# Side-chain requirements for a nanobody against a Nocardia spore coat protein U domain

The site on this target, a spore coat protein U domain-containing protein from Nocardia, poses a mixed chemical problem. Its strands expose serines and threonines among charged and aliphatic residues, while an adjoining loop presents both hydrophobic side chains and backbone polar groups. A binder has to cover the nonpolar surface while compensating polar groups for the water it displaces.

Target sequence: MYARNLVTSLGALAAATALASGTANAAATLTVDSARETNGNAVISVSYQCTAGLGAELSITVRATPFLGSAVNGSSLAPANCIGQPQQATVTVNPVQLFGDSATFQSGSITDITVTVLDLTLNSPVTTTKKRFDHLG

Starting nanobody: EVQLVESGGGVVQPGGSLRLSCAASGFNLRGATISWVRQAPGKGPEWVSSIIRLVDDIMYADSVKGRFTISRDNSKNTLYLQMNSLRPEDTALYYCAKDDFRDSRLDRSSQGTLVTVSS

The two are predicted to dock like this:
């Protein structure tokens, strides 16, 4: 009667077991996977996990120091998908323009990134991670 | 109406200290990313320091790191820049500016406050 997709359930159970272990820790995991430049913007990939049902956002701040010139900064917000399972997000961060001056993130810059999972109900951080890349790719 | 008003500038000798204030009205500072930007005579604007909304993460330009401290008093809706070990190259008109996430722009909303560092 129920020869239903037990193989799929075993695959899902294995993934669910790994996810349940991560969920059981309730630890918001947060890592910055990569940073690259595209058309003068910083494109940041992050991996994270947050408690299922949490109303949250990712706050991403980038500071890039080119070999020549002044540091360039930018910040962006993205929704966090809090389902108690590992998630990935790719966020484009535009450089801040100073009083009408053009600014761009330059490939090759030393790049400091701060990412925070913000609880939107409490207006407070759940977890924060910082990452330095030797070059913006 | 969003307004930012800078104060605390003045003339100081090299090695001296000043504390700048930036009073905000029309919005809550805790919910915004705010920056100090300076402009020396005849030069373009230079970013100095930022404090990130809600989390109070802080960034400094390399030229001021270790000498300047940004802080925020949410109860007074006021941002501060403590400037220590001042150098002649810190001479500039200092502005605070709110980050508008839509445009990624720091807009001038005030006249700034002048800091002059001279012997």
């Amino acid at each position: 009667m129920y020869a239903r997709n037990l193989v799929t359930s075993l695959g899902a159970l294995a993934a669910a077991t790994a996810l349940a272990s991560g969920t059981a820790n309730a630890a918001a995991t947060l890592t910055v996977d990569s940073a690259r430049e595209t058309n003068g913007n910083a494109v940041i990939s992050v991996s994270y996990q947050c408690t299922a049902g949490l109303g949250a956002e990712l706050s991403i701040t980038v500071r890039a120091t080119p070999f020549l010139g002044s540091a360039v900064n930018g910040s962006s917000l993205a929704p966090a998908n809090c389902i108690g399972q590992p998630q990935q997000a790719t966020v484009t961060v535009n450089p801040v323009q100073l009083f009408g001056d053009s600014a761009t993130f330059q490939s090759g810059s030393i790049t400091d990134i701060t990412v925070t999972v913000l609880d939107l109900t409490l207006n407070s951080p759940v977890t924060t991670t910082k990452k330095r890349f030797d070059h913006l790719g | 109406e969003v307004q930012l008003v800078e104060s605390g500038g003045g003339v100081v000798q090299p090695g001296g200290s000043l504390r700048l204030s930036c009073a905000a009205s029309g919005f809550n500072l805790r919910g915004a990313t705010i920056s100090w930007v300076r402009q020396a005579p005849g030069k373009g604007p230079e970013w100095v320091s930022s404090i990130i909304r809600l989390v109070d993460d802080i960034m400094y330009a390399d030229s001021v790191k270790g000498r300047f401290t940004i802080s925020r008093d949410n109860s007074k809706n006021t941002l501060y820049l403590q400037m220590n070990s001042l150098r002649p190259e810190d001479t500039a008109l200092y502005y605070c500016a709110k980050d508008d996430f839509r445009d990624s722009r720091l807009d001038r909303s005030s006249q700034g406050t002048l800091v002059t560092v001279s012997s």

All structures and outcomes are computed rather than measured, with each effect judged by comparing predicted interfaces. Each step edits the template, meaning the best design so far. Numbering is sequential along each chain and follows no antibody convention.

## The binding loops and their target contacts

The first step, Ala32Ile/Ser104Gly, edits the nanobody's first and third binding loops, CDR1 and CDR3. Ala32 has no consistent target contact, while Ser104 rests against target Asn94 and shares a backbone hydrogen bond with target Gln97. Predicted binding is essentially unchanged, and the template stays. Gly104 keeps the backbone bond but loses Asn94, suggesting that this packing is dispensable here.

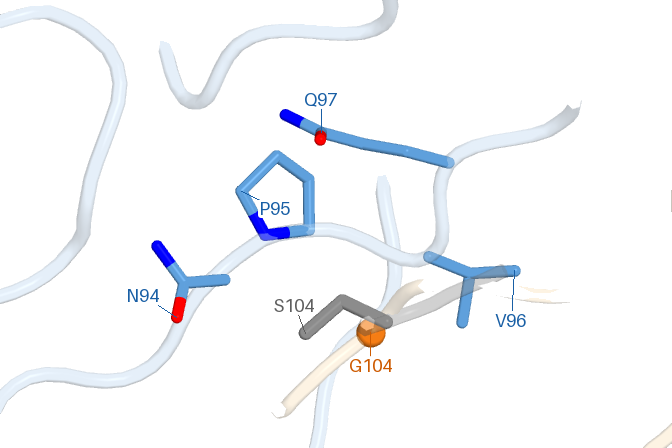
Ser104Gly beside target Asn94 to Gln97, with the old side chain gray, the new one orange and target residues blue. The close-ups each come from a single predicted structure, whose polar contacts are dashed; only those that persist from model to model count as bonds in the text.

Asp57His/Leu106Trp alters a salt bridge from Asp57 to target Lys130, along with a leucine that contacts target Val96 and Leu98 and pairs with the backbone of Gln97 and Phe99. The step is predicted to impair binding and is discarded. The variant has no reliably modelled placement, and either the lost charge or the bulky indole could be responsible.

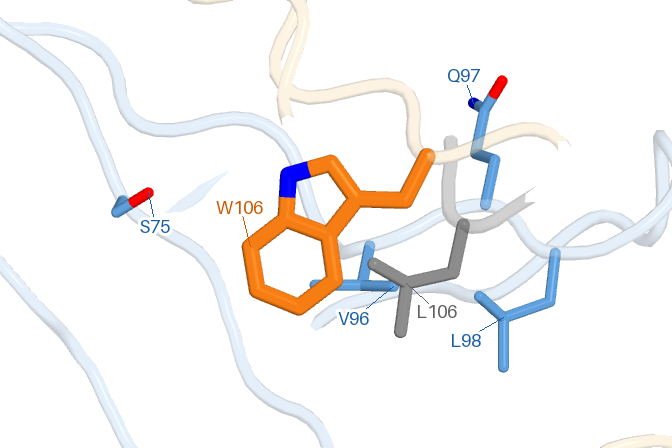
Leu106Trp with target Ser75, Val96, Gln97 and Leu98.

Arg53Ile/Phe101Val replaces an arginine that pairs with target Glu57 and lies against Leu77, and a phenylalanine that rests on target Ser75. This variant is predicted to bind more tightly and becomes the template. Ile53 makes no lasting contact, but Val101 meets target Ser75, Ser76 and Leu77. A compact side chain may fit this strand better than a ring, although the two edits cannot be separated.

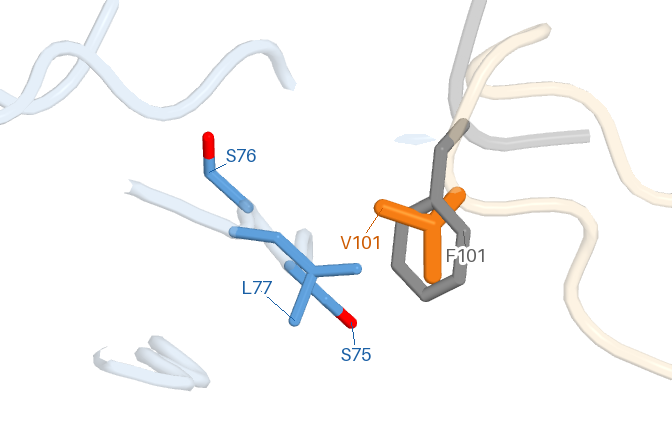
Phe101Val with target Ser75, Ser76 and Leu77.

Ser104Gly/Arg105Glu changes the serine bonded to target Gln97 and an arginine that only grazes target Val96 and Gln97. The design is predicted to bind far more weakly and is dropped. Its placement is uncertain, so contacts offer no explanation. The earlier tolerance of Gly104 casts suspicion on the charge reversal, though the surrounding sequence differs.

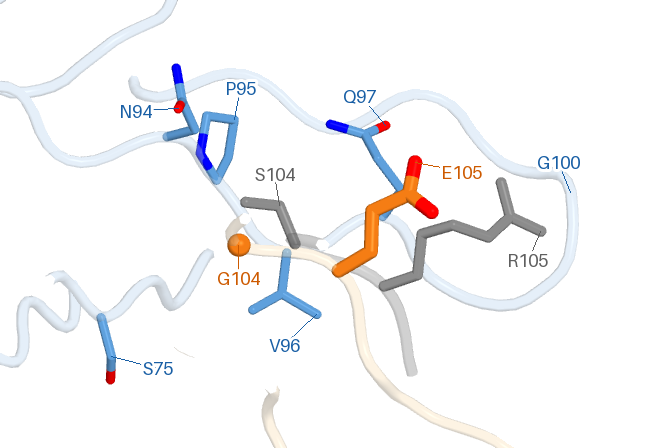
Ser104Gly/Arg105Glu near target Ser75, Asn94 to Gln97 and Gly100.

In Ile34Met/Leu54Val, the original Ile34 has no regular target partner, and Leu54 in CDR2 sits against target Leu118 and Pro125. The pair is predicted to impair binding severely, leaving the template in place. No dependable binding geometry emerges. Valine may be too short for the hydrophobic patch, or methionine may disturb the nanobody's packing beneath its loops.

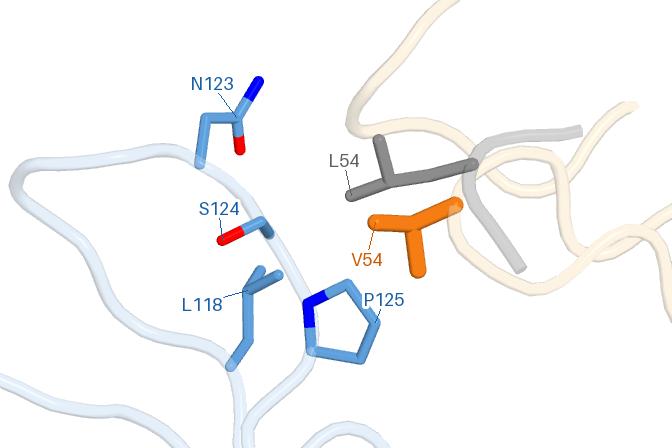
Leu54Val with target Leu118, Asn123, Ser124 and Pro125.

Ser50Thr/Leu106Ile edits a serine in light contact with target Arg63 and Asn73, and the leucine against target Val96 and Leu98. The variant is predicted to bind more weakly and is set aside. Thr50 still brushes Asn73, and Ile106 retains the leucine's packing partners and backbone bonds, so the contacts do not readily explain the loss. Branching close to the backbone may be unfavorable at either position.

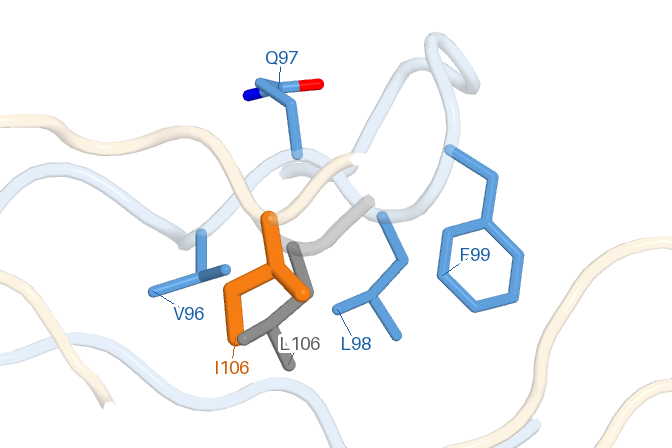
Leu106Ile beside target Val96 to Phe99.

## The periphery and the strand face

Ala32Ile/Asp103Arg changes two binder residues that lack stable contact with the target. It is predicted to improve binding, and both edits enter the template. Neither new side chain engages the target consistently, but binder Leu106 shifts its packing from target Val96 to Phe99. An indirect effect on loop shape or overall charge is plausible.

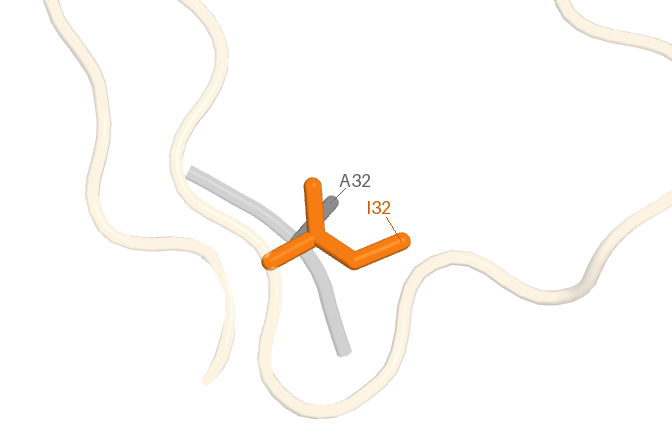
Ala32Ile, with no target residue near enough to be drawn.

Met59Asp/Val101Ser replaces a methionine lying across target Thr61 and Arg63, and the valine now against target Ser75 and Ser76. The result is predicted to bind more weakly and is not kept. Asp59 forms a salt bridge with Arg63 but leaves Thr61, while Ser101 only skims Ser75. The new ion pair probably fails to repay the lost nonpolar packing.

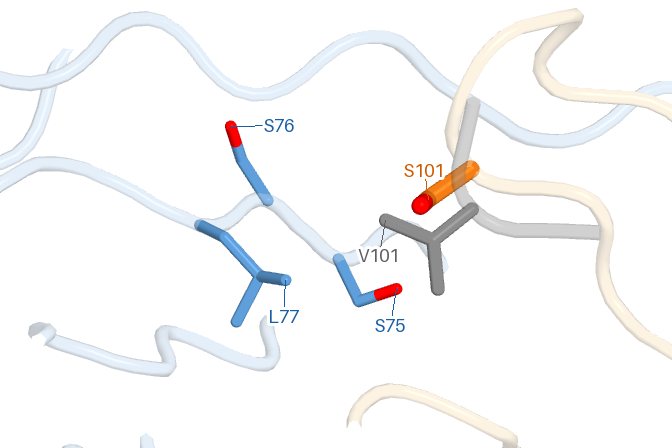
Val101Ser with target Ser75, Ser76 and Leu77.

Val55Ile/Ile58Lys involves a valine touching target Pro125 and an isoleucine with no persistent target contact. This step is predicted to improve binding and is carried forward. Ile55 still meets Pro125, and Lys58 gains no partner, leaving the cause unclear. Fuller coverage of the proline or a more polar exposed surface could contribute.

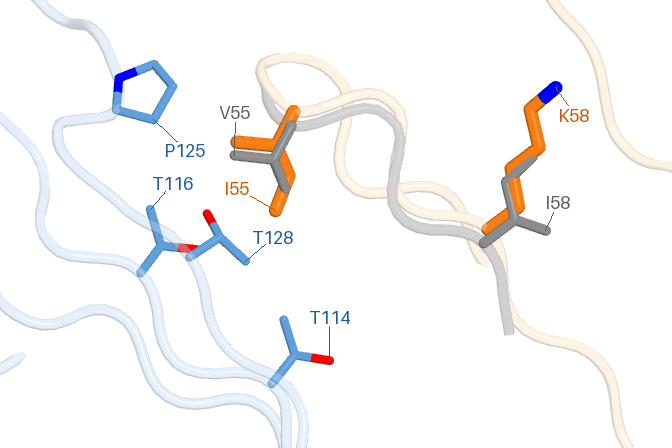
Val55Ile/Ile58Lys with target Thr114, Thr116, Pro125 and Thr128.

## Polar positions in CDR3 and CDR2

Ser104Leu alone replaces the serine whose backbone pairs with target Gln97. The edit is predicted to impair binding greatly and is rejected. Leu104 preserves that bond and adds packing against target Asn94, while binder Met59 loses target Arg63. An added contact is thus no guarantee of improvement, and the bulkier residue may strain the fit of the loop.

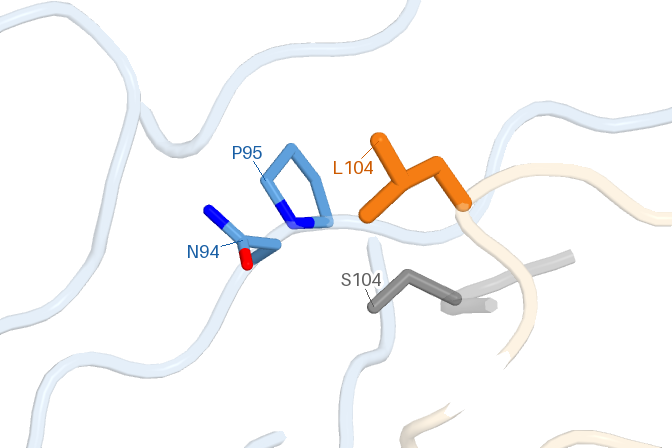
Ser104Leu beside target Asn94 and Pro95.

Asp99Glu lengthens a binder side chain that has no sustained target contact. The variant is predicted to bind more tightly and becomes the template. Glu99 hydrogen-bonds to both the backbone and side chain of target Ser75 and lies against Val96. Because the charge is unchanged, the likely benefit is the reach of the extra methylene group.

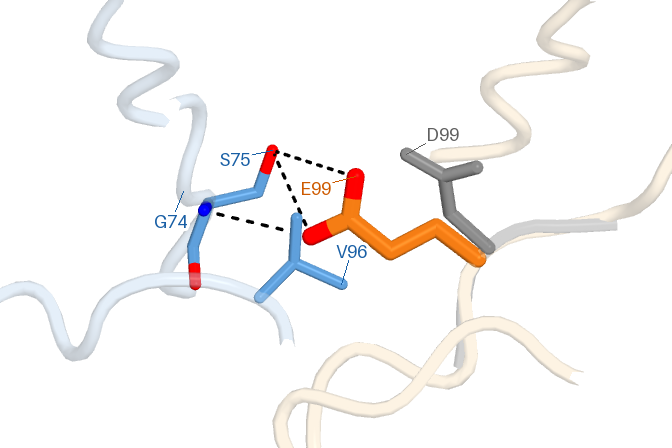
Asp99Glu with target Gly74, Ser75 and Val96.

Asp57Lys reverses the charge of a residue that hydrogen-bonds to target Thr114 and forms a salt bridge with Lys130. The design is predicted to bind much more weakly, so aspartate stays. Lys57 touches both residues but loses these polar interactions and brings its positive charge close to Lys130. A need for the acid here would also fit the earlier result with histidine.

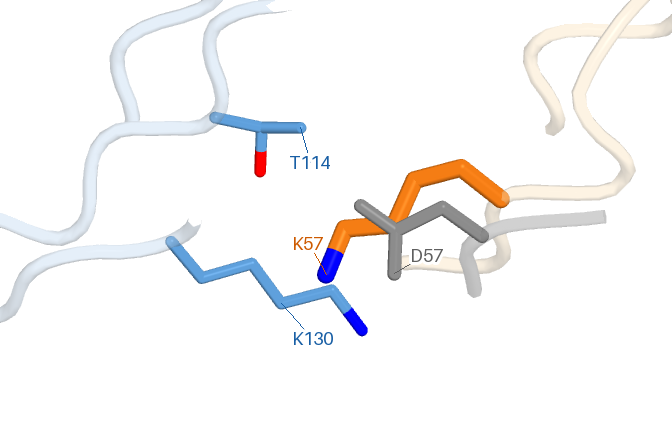
Asp57Lys with target Thr114 and Lys130.

## CDR3 along the target loop

Arg105Gly/Leu106Met changes the arginine that brushes target Val96 and Gln97, and the leucine now seated on target Leu98 and Phe99. It is predicted to impair binding sharply and is discarded. Met106 keeps the backbone bonds but contacts Val96 in place of Leu98 and Phe99. Poorer hydrophobic fit and added flexibility from glycine are both possible causes.

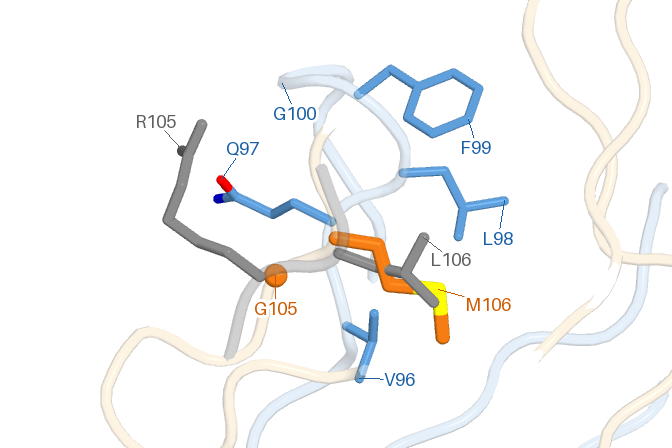
Arg105Gly/Leu106Met along target Val96 to Gly100.

Leu106Lys/Asp107Phe replaces the same leucine and an aspartate in marginal contact with target Phe99 and Gly100. The variant is predicted to bind far more weakly and is not adopted. Its bound arrangement cannot be modelled with confidence. Placing a charge against target Leu98 and Phe99 would probably be costly, though the new ring may also interfere.

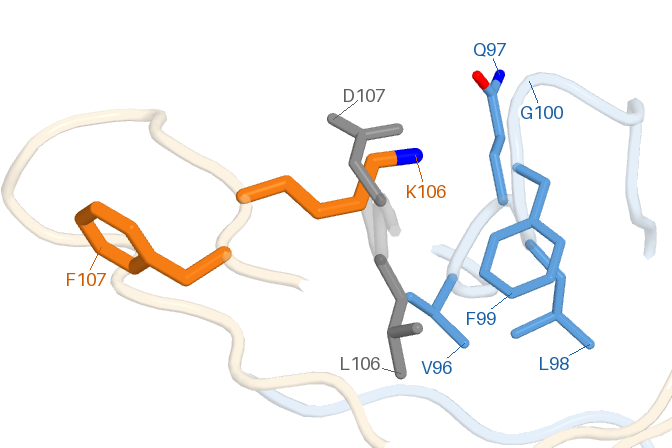
Leu106Lys/Asp107Phe laid onto the template's pose, beside target Val96 to Gly100.

Met59Ser/Ser104Arg edits the methionine on target Thr61 and the serine paired with target Gln97. The step is predicted to impair binding, and the template is retained. Arg104 gains a hydrogen bond to target Asn94, but Ser59 leaves Thr61, and binder Asp57 and Leu106 lose their bond to target Thr114 and packing on Phe99, respectively. Shortening residue 59 or enlarging residue 104 may unsettle the wider interface.

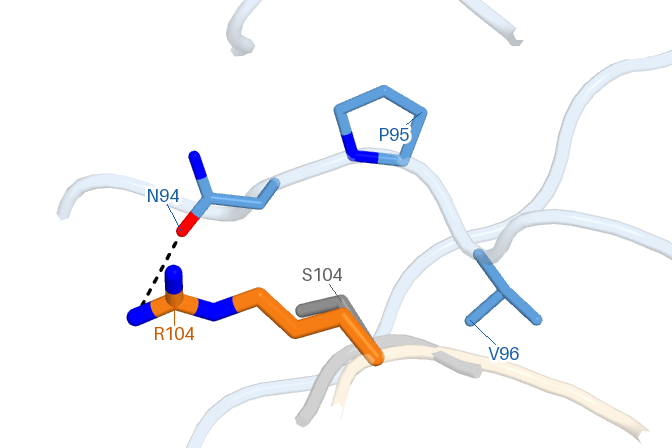
Ser104Arg with target Asn94, Pro95 and Val96.

## The whole interface

The best design carries Ala32Ile/Arg53Ile/Val55Ile/Ile58Lys/Asp99Glu/Phe101Val/Asp103Arg. It is predicted to bind far more tightly than the starting nanobody, with a confidently modelled interface.

Final sequence: EVQLVESGGGVVQPGGSLRLSCAASGFNLRGITISWVRQAPGKGPEWVSSIIILIDDKMYADSVKGRFTISRDNSKNTLYLQMNSLRPEDTALYYCAKEDVRRSRLDRSSQGTLVTVSS

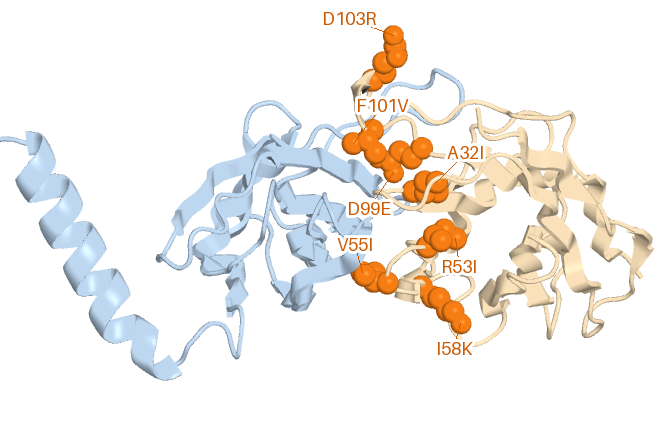
The final complex, with the target pale blue, the binder pale orange and side chains that differ from the start as orange spheres.

The predictions favor a binder that pairs its CDR3 backbone, at positions 104 and 106, with target Gln97 and Phe99. They also favor enclosing target Leu98 and Phe99, here with binder Leu106 and the unedited Val37, Pro45, Tyr95 and Arg108. On the strands, the preferred binder has Glu99 reaching target Ser75, a compact Val101 beside it, and Asp57 facing target Thr114 and Lys130. Nonpolar side chains at binder positions 54, 55 and 59 cover target Leu118, Pro125 and Thr61, although support for these and for Val101 comes from paired edits.

The clearest features to avoid are a positive charge at binder position 57 and a bulky residue such as leucine at 104. Every design that replaces Leu106, shortens Leu54 or Met59, or removes Arg105 is also predicted to bind more weakly. Each of those designs contains a second edit, so the predictions favor keeping these residues without establishing how much each contributes.